# Fitting a minibinder to a CheW-like domain

The starting design was a helical minibinder of 65 residues, set against a CheW-like domain-containing protein from Nevskiaceae.

Target sequence: MNREQIYAVLMALEGDTLLLPNAAVAEVVARDSLQPPDPGAPAWLAGYCDWNNRRVPVISFEAANGSGHNGESRRARVVVLNSFGSHLPSGLLAIVSQGYPHLVTLNRSAVKPLELRPTDRADLVLSRVRIANQEAAIPDLAALEAEIARVQSAA

Starting binder: MEETEKEKEERIKGMYILALALMFKIMGDEERFNNVKKDYEKMTIEELSEAVAEVFLEALEYLQQ

Folding the sequences together gives this model.
Amino acid sequence: MNREQIYAVLMALEGDTLLLPNAAVAEVVARDSLQPPDPGAPAWLAGYCDWNNRRVPVISFEAANGSGHNGESRRARVVVLNSFGSHLPSGLLAIVSQGYPHLVTLNRSAVKPLELRPTDRADLVLSRVRIANQEAAIPDLAALEAEIARVQSAA
Amino acid sequence: MEETEKEKEERIKGMYILALALMFKIMGDEERFNNVKKDYEKMTIEELSEAVAEVFLEALEYLQQ
Repeated sequence: MNREQIYAVLMALEGDTLLLPNAAVAEVVARDSLQPPDPGAPAWLAGYCDWNNRRVPVISFEAANGSGHNGESRRARVVVLNSFGSHLPSGLLAIVSQGYPHLVTLNRSAVKPLELRPTDRADLVLSRVRIANQEAAIPDLAALEAEIARVQSAA
Repeated sequence: MEETEKEKEERIKGMYILALALMFKIMGDEERFNNVKKDYEKMTIEELSEAVAEVFLEALEYLQQ
């Protein structure tokens, strides 16, 4: 046996793609479940959704990373994620995606690190990788959780 | 209260090191992290970003068991 297959999730955004652990994905819910943010919330905080009796904050990753806008799309989904952090009581946050996230199979040798782009927030993007002909960003989910916690404390 | 560029760089490096620590903890391998932490602390942000990609793939492999 000469293949180690690694399973991951690719989540399409408007102009980017995120690479996530499959274990991070808790649920995919419809865009219609998104409730508006509190008044004065930053542009990257898209709102909240109810999941499993919890009020989960929903963000636009591209807005948080200082690029693109979250377009209105019928294919949009709210992907509930485990942050693996401890900044929120739930340990959960959600990201607006374009469509369902895709489970993919990776060979370790097929994944090549890339430099971060000059426009990336290095405090939110851990790495970028090329997978065949596609580029994806590895987000720092715990750092995103921390950003949300700071906004909630200020409100 | 404004960060200097050096203070910003140190904060970002600290965040990479915390992310690495978390990934090793998820894999149940905190001892290995403790043994290499000082090596990570000497890296540039670019080197840390590349190291994170490698450790992330390792963590993915661990989690799919």

Nothing was tested at the bench: all structures and effects on binding are model predictions.

The binder's helix 3 lay across the target's strands, from Leu126 and Ser127 past Leu19 and Pro21 to Ile6 and Tyr7. Helix 1 ran alongside, meeting the target's loop at Ala122 and Asp123 and, farther along, its Phe84. Each candidate made one or two replacements in the working design, the best binder up to that point.

## The far end of helix 3 and the face of helix 1

The first candidate changed Phe56 to Trp and Glu61 to Gln. Modeling suggested that the binder lost much of its affinity, and it could not be placed reliably on the target. Phe56 had nestled among the target's Leu19, Leu20, Pro21 and Ile138, while Glu61 formed a salt bridge with its Arg108. The larger ring may not have fitted, though the missing charge could also have mattered.

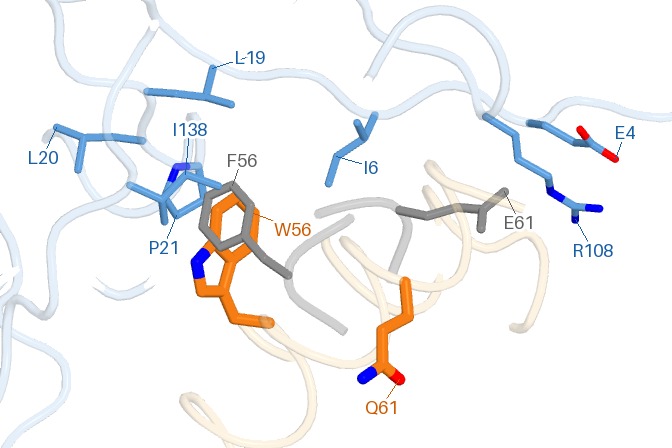
Phe56 to Trp and Glu61 to Gln near the target's Leu19, Pro21, Arg108 and Ile138, with old side chains gray, new ones orange and target residues blue. In every panel, a dashed line is a polar contact in that particular model; the text follows the consensus of the predictions, so the two can differ.

Against the working design, the Gln64 to Ala variant lost heavily on predicted affinity. No dependable binding arrangement emerged. Gln64 had hydrogen-bonded to the backbone of the target's Gln5 and Tyr7, which alanine's methyl group cannot do, so an anchor for this end of the helix was probably gone.

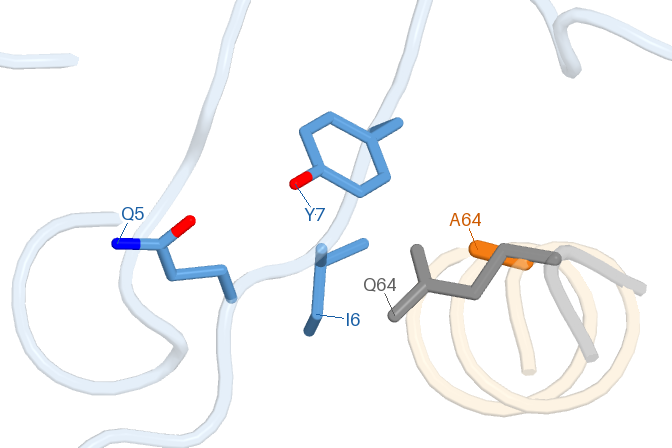
Gln64 to Ala, overlaid on the earlier design's pose, beside the target's Gln5, Ile6 and Tyr7.

With Tyr16 changed to His, the target was expected to be held far more weakly. The binder's position was again uncertain. Tyrosine had reached the backbone of the target's Ala122, Val125 and Leu126, and histidine may be too short to offer hydrogen bonds there.

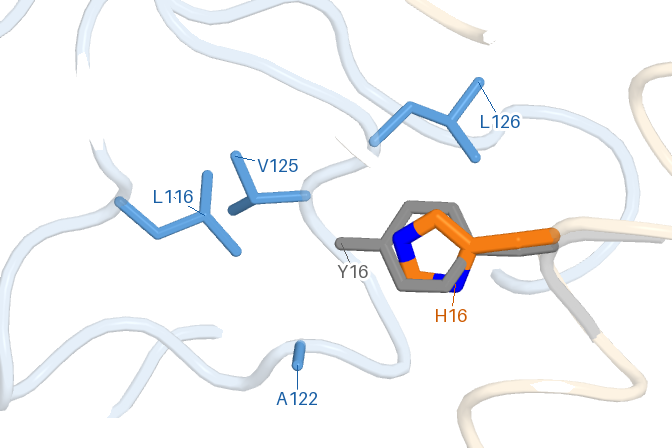
Tyr16 to His, overlaid on the earlier design's pose, beside the target's Ala122, Val125 and Leu126.

Upon changing Leu60 to Phe, modeling suggested a steep fall in affinity. The candidate had no trustworthy placement. Leucine had fitted against the target's Ile6 and Pro21, where a rigid aromatic ring perhaps lacked room.

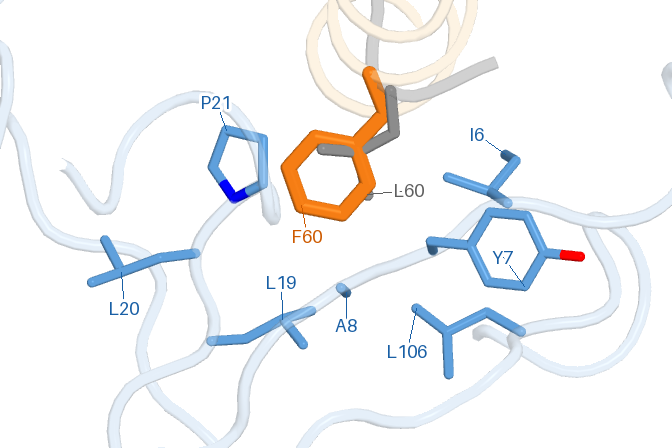
Leu60 to Phe near the target's Ile6, Tyr7 and Pro21.

The Met15 to Arg variant beat the working design on predicted affinity. Both side chains rested against the target's Asp123, so the contacts alone did not explain the gain. A charged side chain plausibly suited this acidic surface better than an oily one. Arg15 was carried forward.

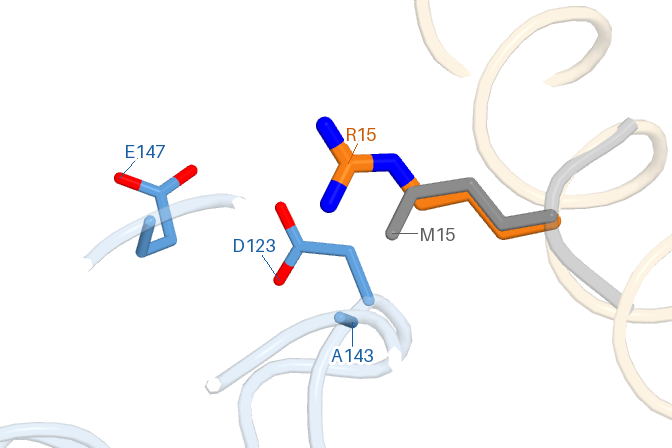
Met15 to Arg near the target's Asp123, Ala143 and Glu147.

Changing Ser49 to Gly was expected to loosen the hold on the target greatly. Serine had hydrogen-bonded to the target's Ser127 and the backbone of its Leu126. Glycine only grazed Ser127, and the binder's Tyr16 also lost its bond to Leu126. Having no side chain, glycine may have both emptied the site and weakened the helix.

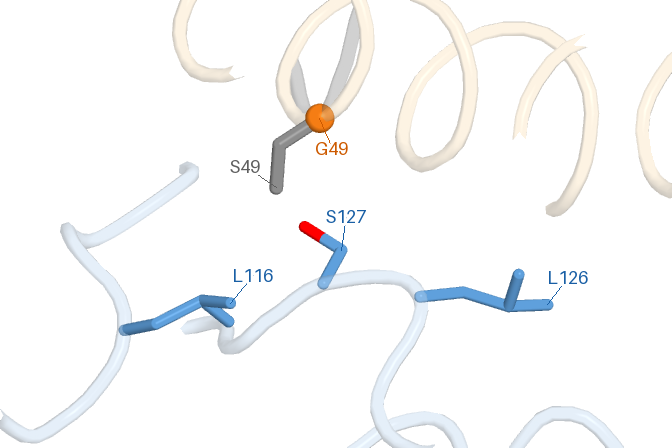
Ser49 to Gly near the target's Leu116, Leu126 and Ser127.

## Hydrophobic contacts and their edges

When Leu22 to Val was paired with Phe56 to Leu, modeling suggested a large loss of affinity. The complex could not be modeled with confidence. Both replacements shrank hydrophobic side chains, one facing the target's Phe84 and the other its patch around Leu19 and Ile138. Either could have left a gap.

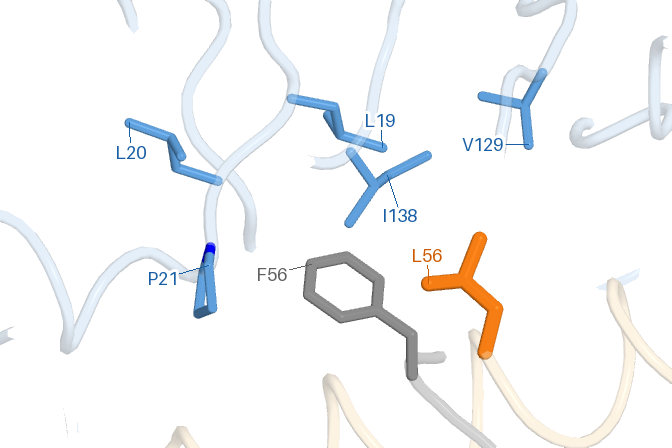
Phe56 to Leu near the target's Leu19, Leu20, Pro21 and Ile138.

The Leu63 to Met variant roughly tied with the working design on predicted affinity. Leucine had touched the target's Ala23, and methionine met its Pro21 instead. One small hydrophobic contact apparently stood in for another, and Leu63 stayed.

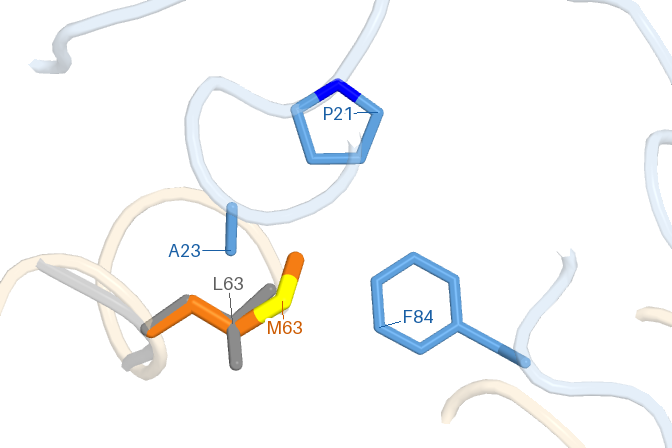
Leu63 to Met near the target's Pro21, Ala23 and Phe84.

With Arg15 changed to Leu, the target was expected to be held more weakly. Leucine still lay against the target's Asp123 but, like the original methionine, offered a carboxylate nothing polar. That seems the likeliest reason arginine remained preferable.

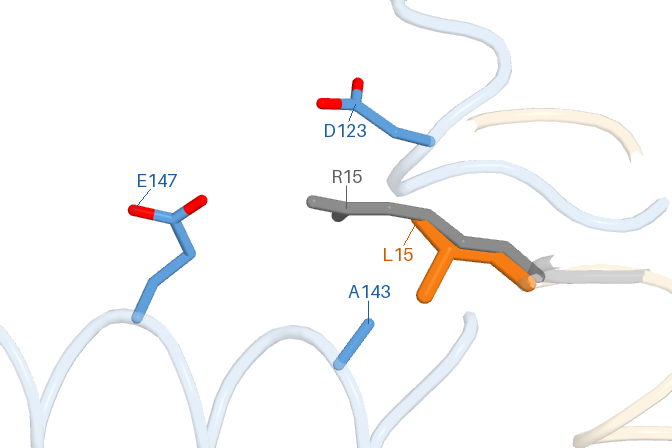
Arg15 to Leu near the target's Asp123, Ala143 and Glu147.

Modeling suggested that changing Ile26 to Met cost the binder affinity. Both residues leaned on the target's Phe84, leaving no obvious explanation in the contacts. The more flexible methionine may have fitted the ring less snugly.

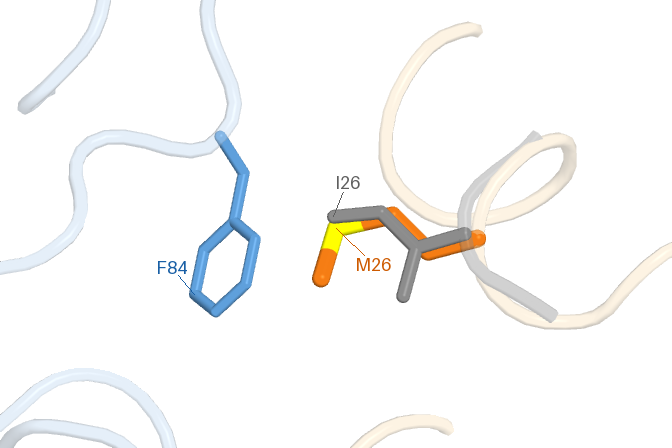
Ile26 to Met beside the target's Phe84.

A candidate combining Leu57 to Ala with Glu61 to Leu fell behind the working design on predicted affinity. Leu57 had covered the target's Ile6, Arg108 and Val111, whereas alanine only brushed Ile6 and Arg108. Leu61 kept contact with the target's Ile6 and reached its Arg3, but gave up the Arg108 salt bridge. A new contact between the binder's Val52 and the target's Ser127 evidently did not compensate.

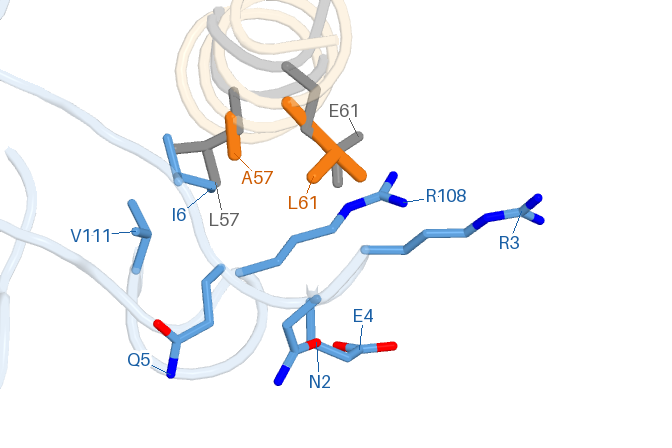
Leu57 to Ala and Glu61 to Leu near the target's Arg3, Ile6, Arg108 and Val111.

Changing Val52 to Leu was expected to weaken the hold severely. The model found no convincing way to seat this binder. Valine had sat against the target's Leu126, and a longer side chain may have pushed the helix away.

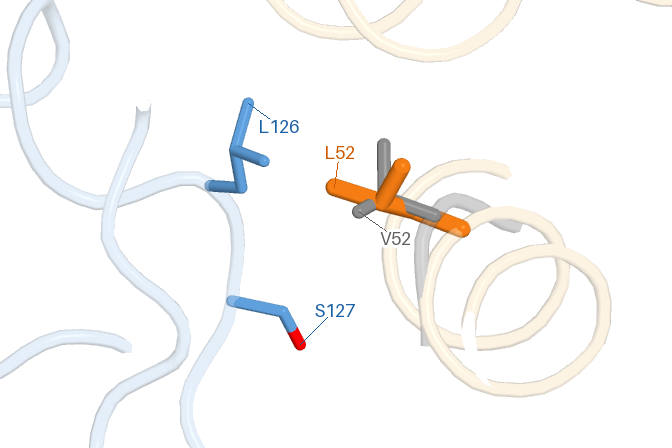
Val52 to Leu near the target's Leu126 and Ser127.

## Polar contacts along the strands

With Arg15 changed to Glu and Ser49 to Arg, modeling suggested that the binder retained about the same affinity. Glu15 sat near the like charge of the target's Asp140. Arg49 traded serine's hydrogen bonds for contact with the target's Leu116 and Ser127, and the binder's Tyr16 lost its bond to Leu126. The effects may have offset each other, but evidently neither Arg15 nor Ser49 was indispensable. Neither replacement was kept.

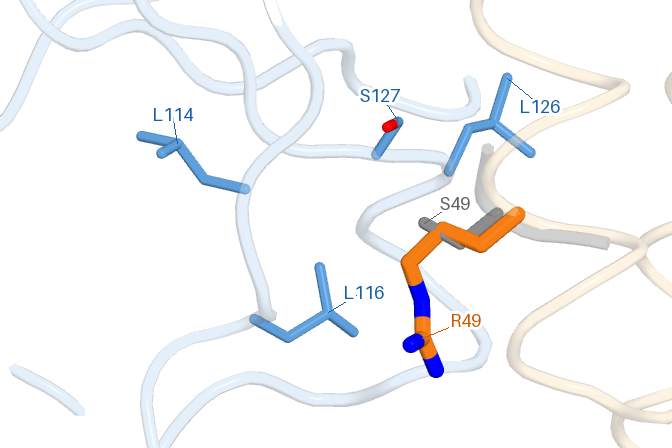
Ser49 to Arg near the target's Leu116, Leu126 and Ser127.

The variant pairing Leu57 to Ala with Leu60 to Gln lost badly on predicted affinity. Its placement was unreliable. Both leucines had touched the target's Ile6, with Leu57 also covering Val111 and Leu60 covering Pro21. Shrinking one and making the other polar probably removed too much hydrophobic surface.

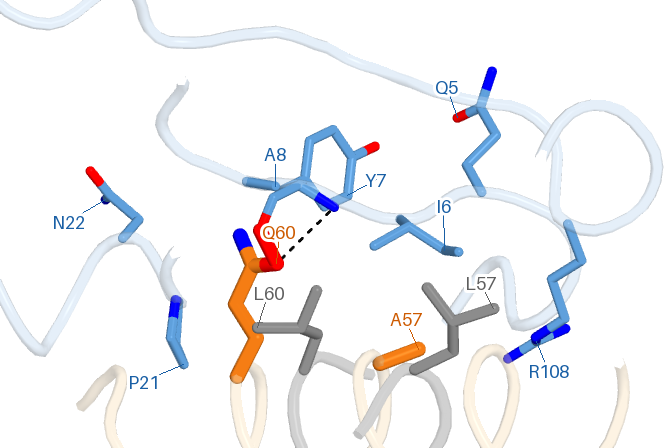
Leu57 to Ala and Leu60 to Gln near the target's Ile6, Pro21 and Arg108.

With Glu61 changed to Asp, the target was expected to be held about as tightly. The shorter acid still touched the target's Ile6 but lost the salt bridge to its Arg108, suggesting that the bridge itself contributed little. Glu61 stayed.

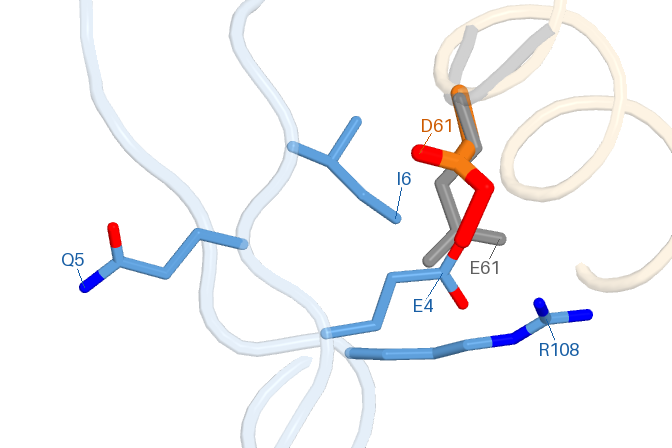
Glu61 to Asp near the target's Ile6 and Arg108.

## The middle of helix 3 and the neighboring loop

Modeling suggested that, upon changing Ala53 to Leu, the binder gained affinity. Alanine had scarcely reached the target's Ser127, Val129 and Ile138, while leucine settled against its Pro113 and Val129. Filling that space apparently outweighed a cost elsewhere, as the binder's Tyr16 lost its bonds to the target's Val125 and Leu126. Leu53 joined the working design.

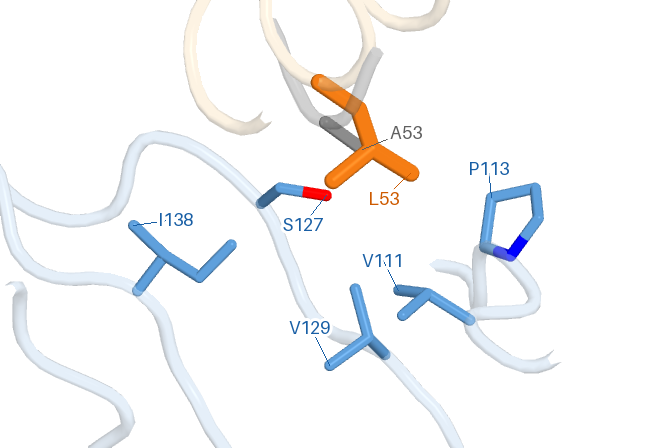
Ala53 to Leu near the target's Pro113, Ser127, Val129 and Ile138.

The next candidate changed Tyr16 to Lys and returned Leu53 to Ala. It won against the working design on predicted affinity. Where tyrosine had been left skimming the surface, lysine hydrogen-bonded to the backbone of the target's Ala122, Val125 and Leu126. A long, flexible chain ending in an ammonium group is well suited to reaching backbone carbonyls. Ala53 kept the target's Pro113 but let go of Val129, and the binder's Ile12 and Ala19 gained contact with the target's Asp123 and Leu126, respectively.

Both replacements were kept. Only Lys16 distinguished this binder from the design that preceded Leu53, so lysine appears to improve on tyrosine when position 53 is alanine.

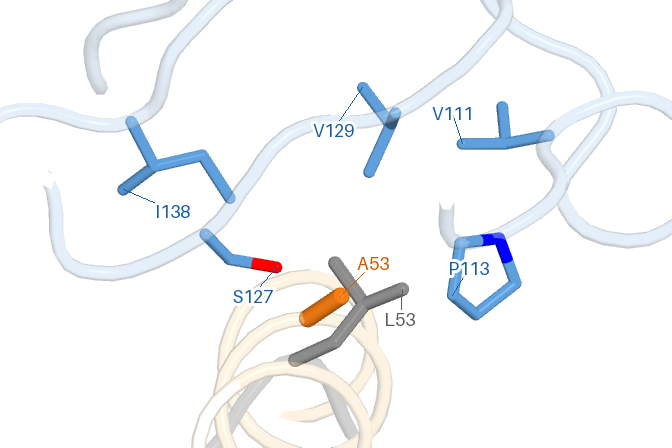
Leu53 to Ala near the target's Pro113 and Val129.

With Ile45 changed to Ser and Gln64 to Ala, the target was expected to be held far more weakly. Ile45 had only grazed the target's Ala122, and serine made no consistent contact. Ala64 still touched the target's Tyr7 but lost the backbone hydrogen bonds, while the binder's Lys16 lost its bonds to Ala122 and Val125. Gln64 to Ala had been costly alone, making it the likelier cause, though Ser45 may have contributed.

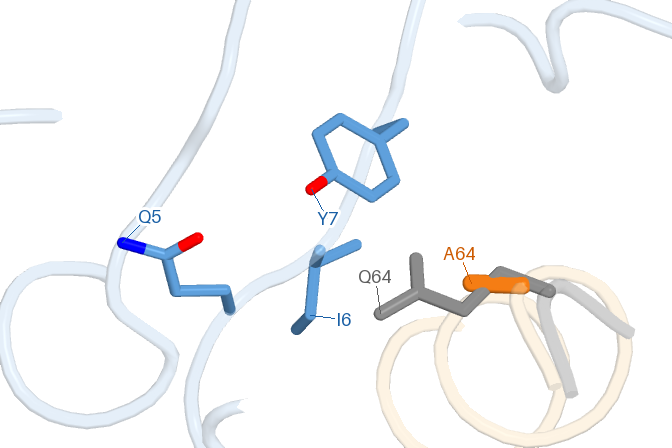
Gln64 to Ala near the target's Gln5, Ile6 and Tyr7.

When Ile12 to Val was combined with Ala53 to Leu, modeling suggested that the binder lost affinity. Val12 kept the target's Ala122 but no longer reached its Asp123. Leu53 regained the target's Val129, yet the binder's Ser49 lost its hydrogen bonds to Leu126 and Ser127. The shorter Val12 could have been responsible, or leucine's bulk may have suited the Lys16 design less well. Neither was adopted.

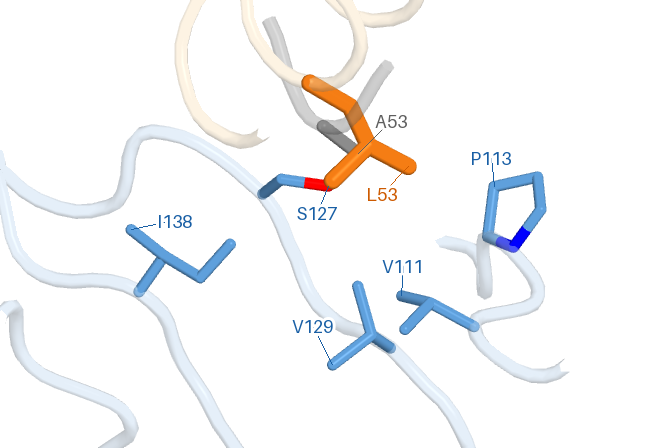
Ala53 to Leu near the target's Pro113, Ser127 and Val129.

## The interface as a whole

The best design differed from the start by Met15 to Arg and Tyr16 to Lys. It was predicted to bind far better, with a confidently modeled interface in which Arg15 formed a salt bridge to the target's Asp140.

Final binder: MEETEKEKEERIKGRKILALALMFKIMGDEERFNNVKKDYEKMTIEELSEAVAEVFLEALEYLQQ

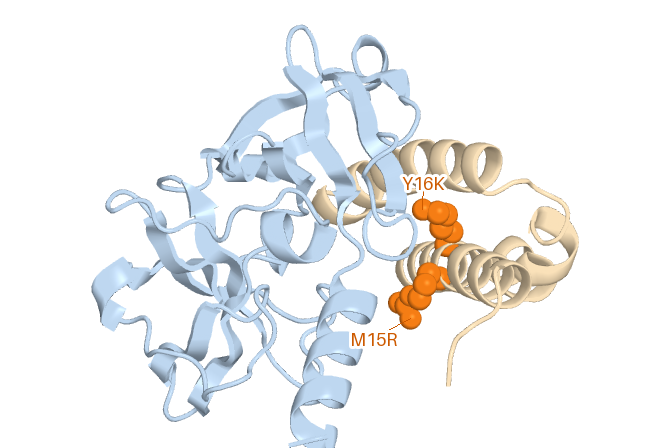
The final complex, with the target pale blue, the binder pale orange and the side chains that differ from the start as orange spheres.

The predictions favor a closely fitted hydrophobic face on the binder's helix 3: Val52 against the target's Leu126, Phe56 in its Leu19 and Ile138 patch, and Leu57 and Leu60 over its Val111, Ile6 and Pro21. Larger side chains at 52 and 60 fared poorly, as did every paired replacement involving 56 or 57. Leucine at 53 helped alongside Tyr16, but the best design had alanine.

Around that face, they favor side chains that can hydrogen-bond to the target's backbone, especially the binder's Gln64 and Lys16. Arginine at 15 was preferred to hydrophobic residues beside the acidic Asp123, and isoleucine at 26 to methionine against Phe84. Position 61 tolerated aspartate and position 63 methionine. The replacements the predictions warn against also include histidine at 16, glycine at 49 and alanine at 64.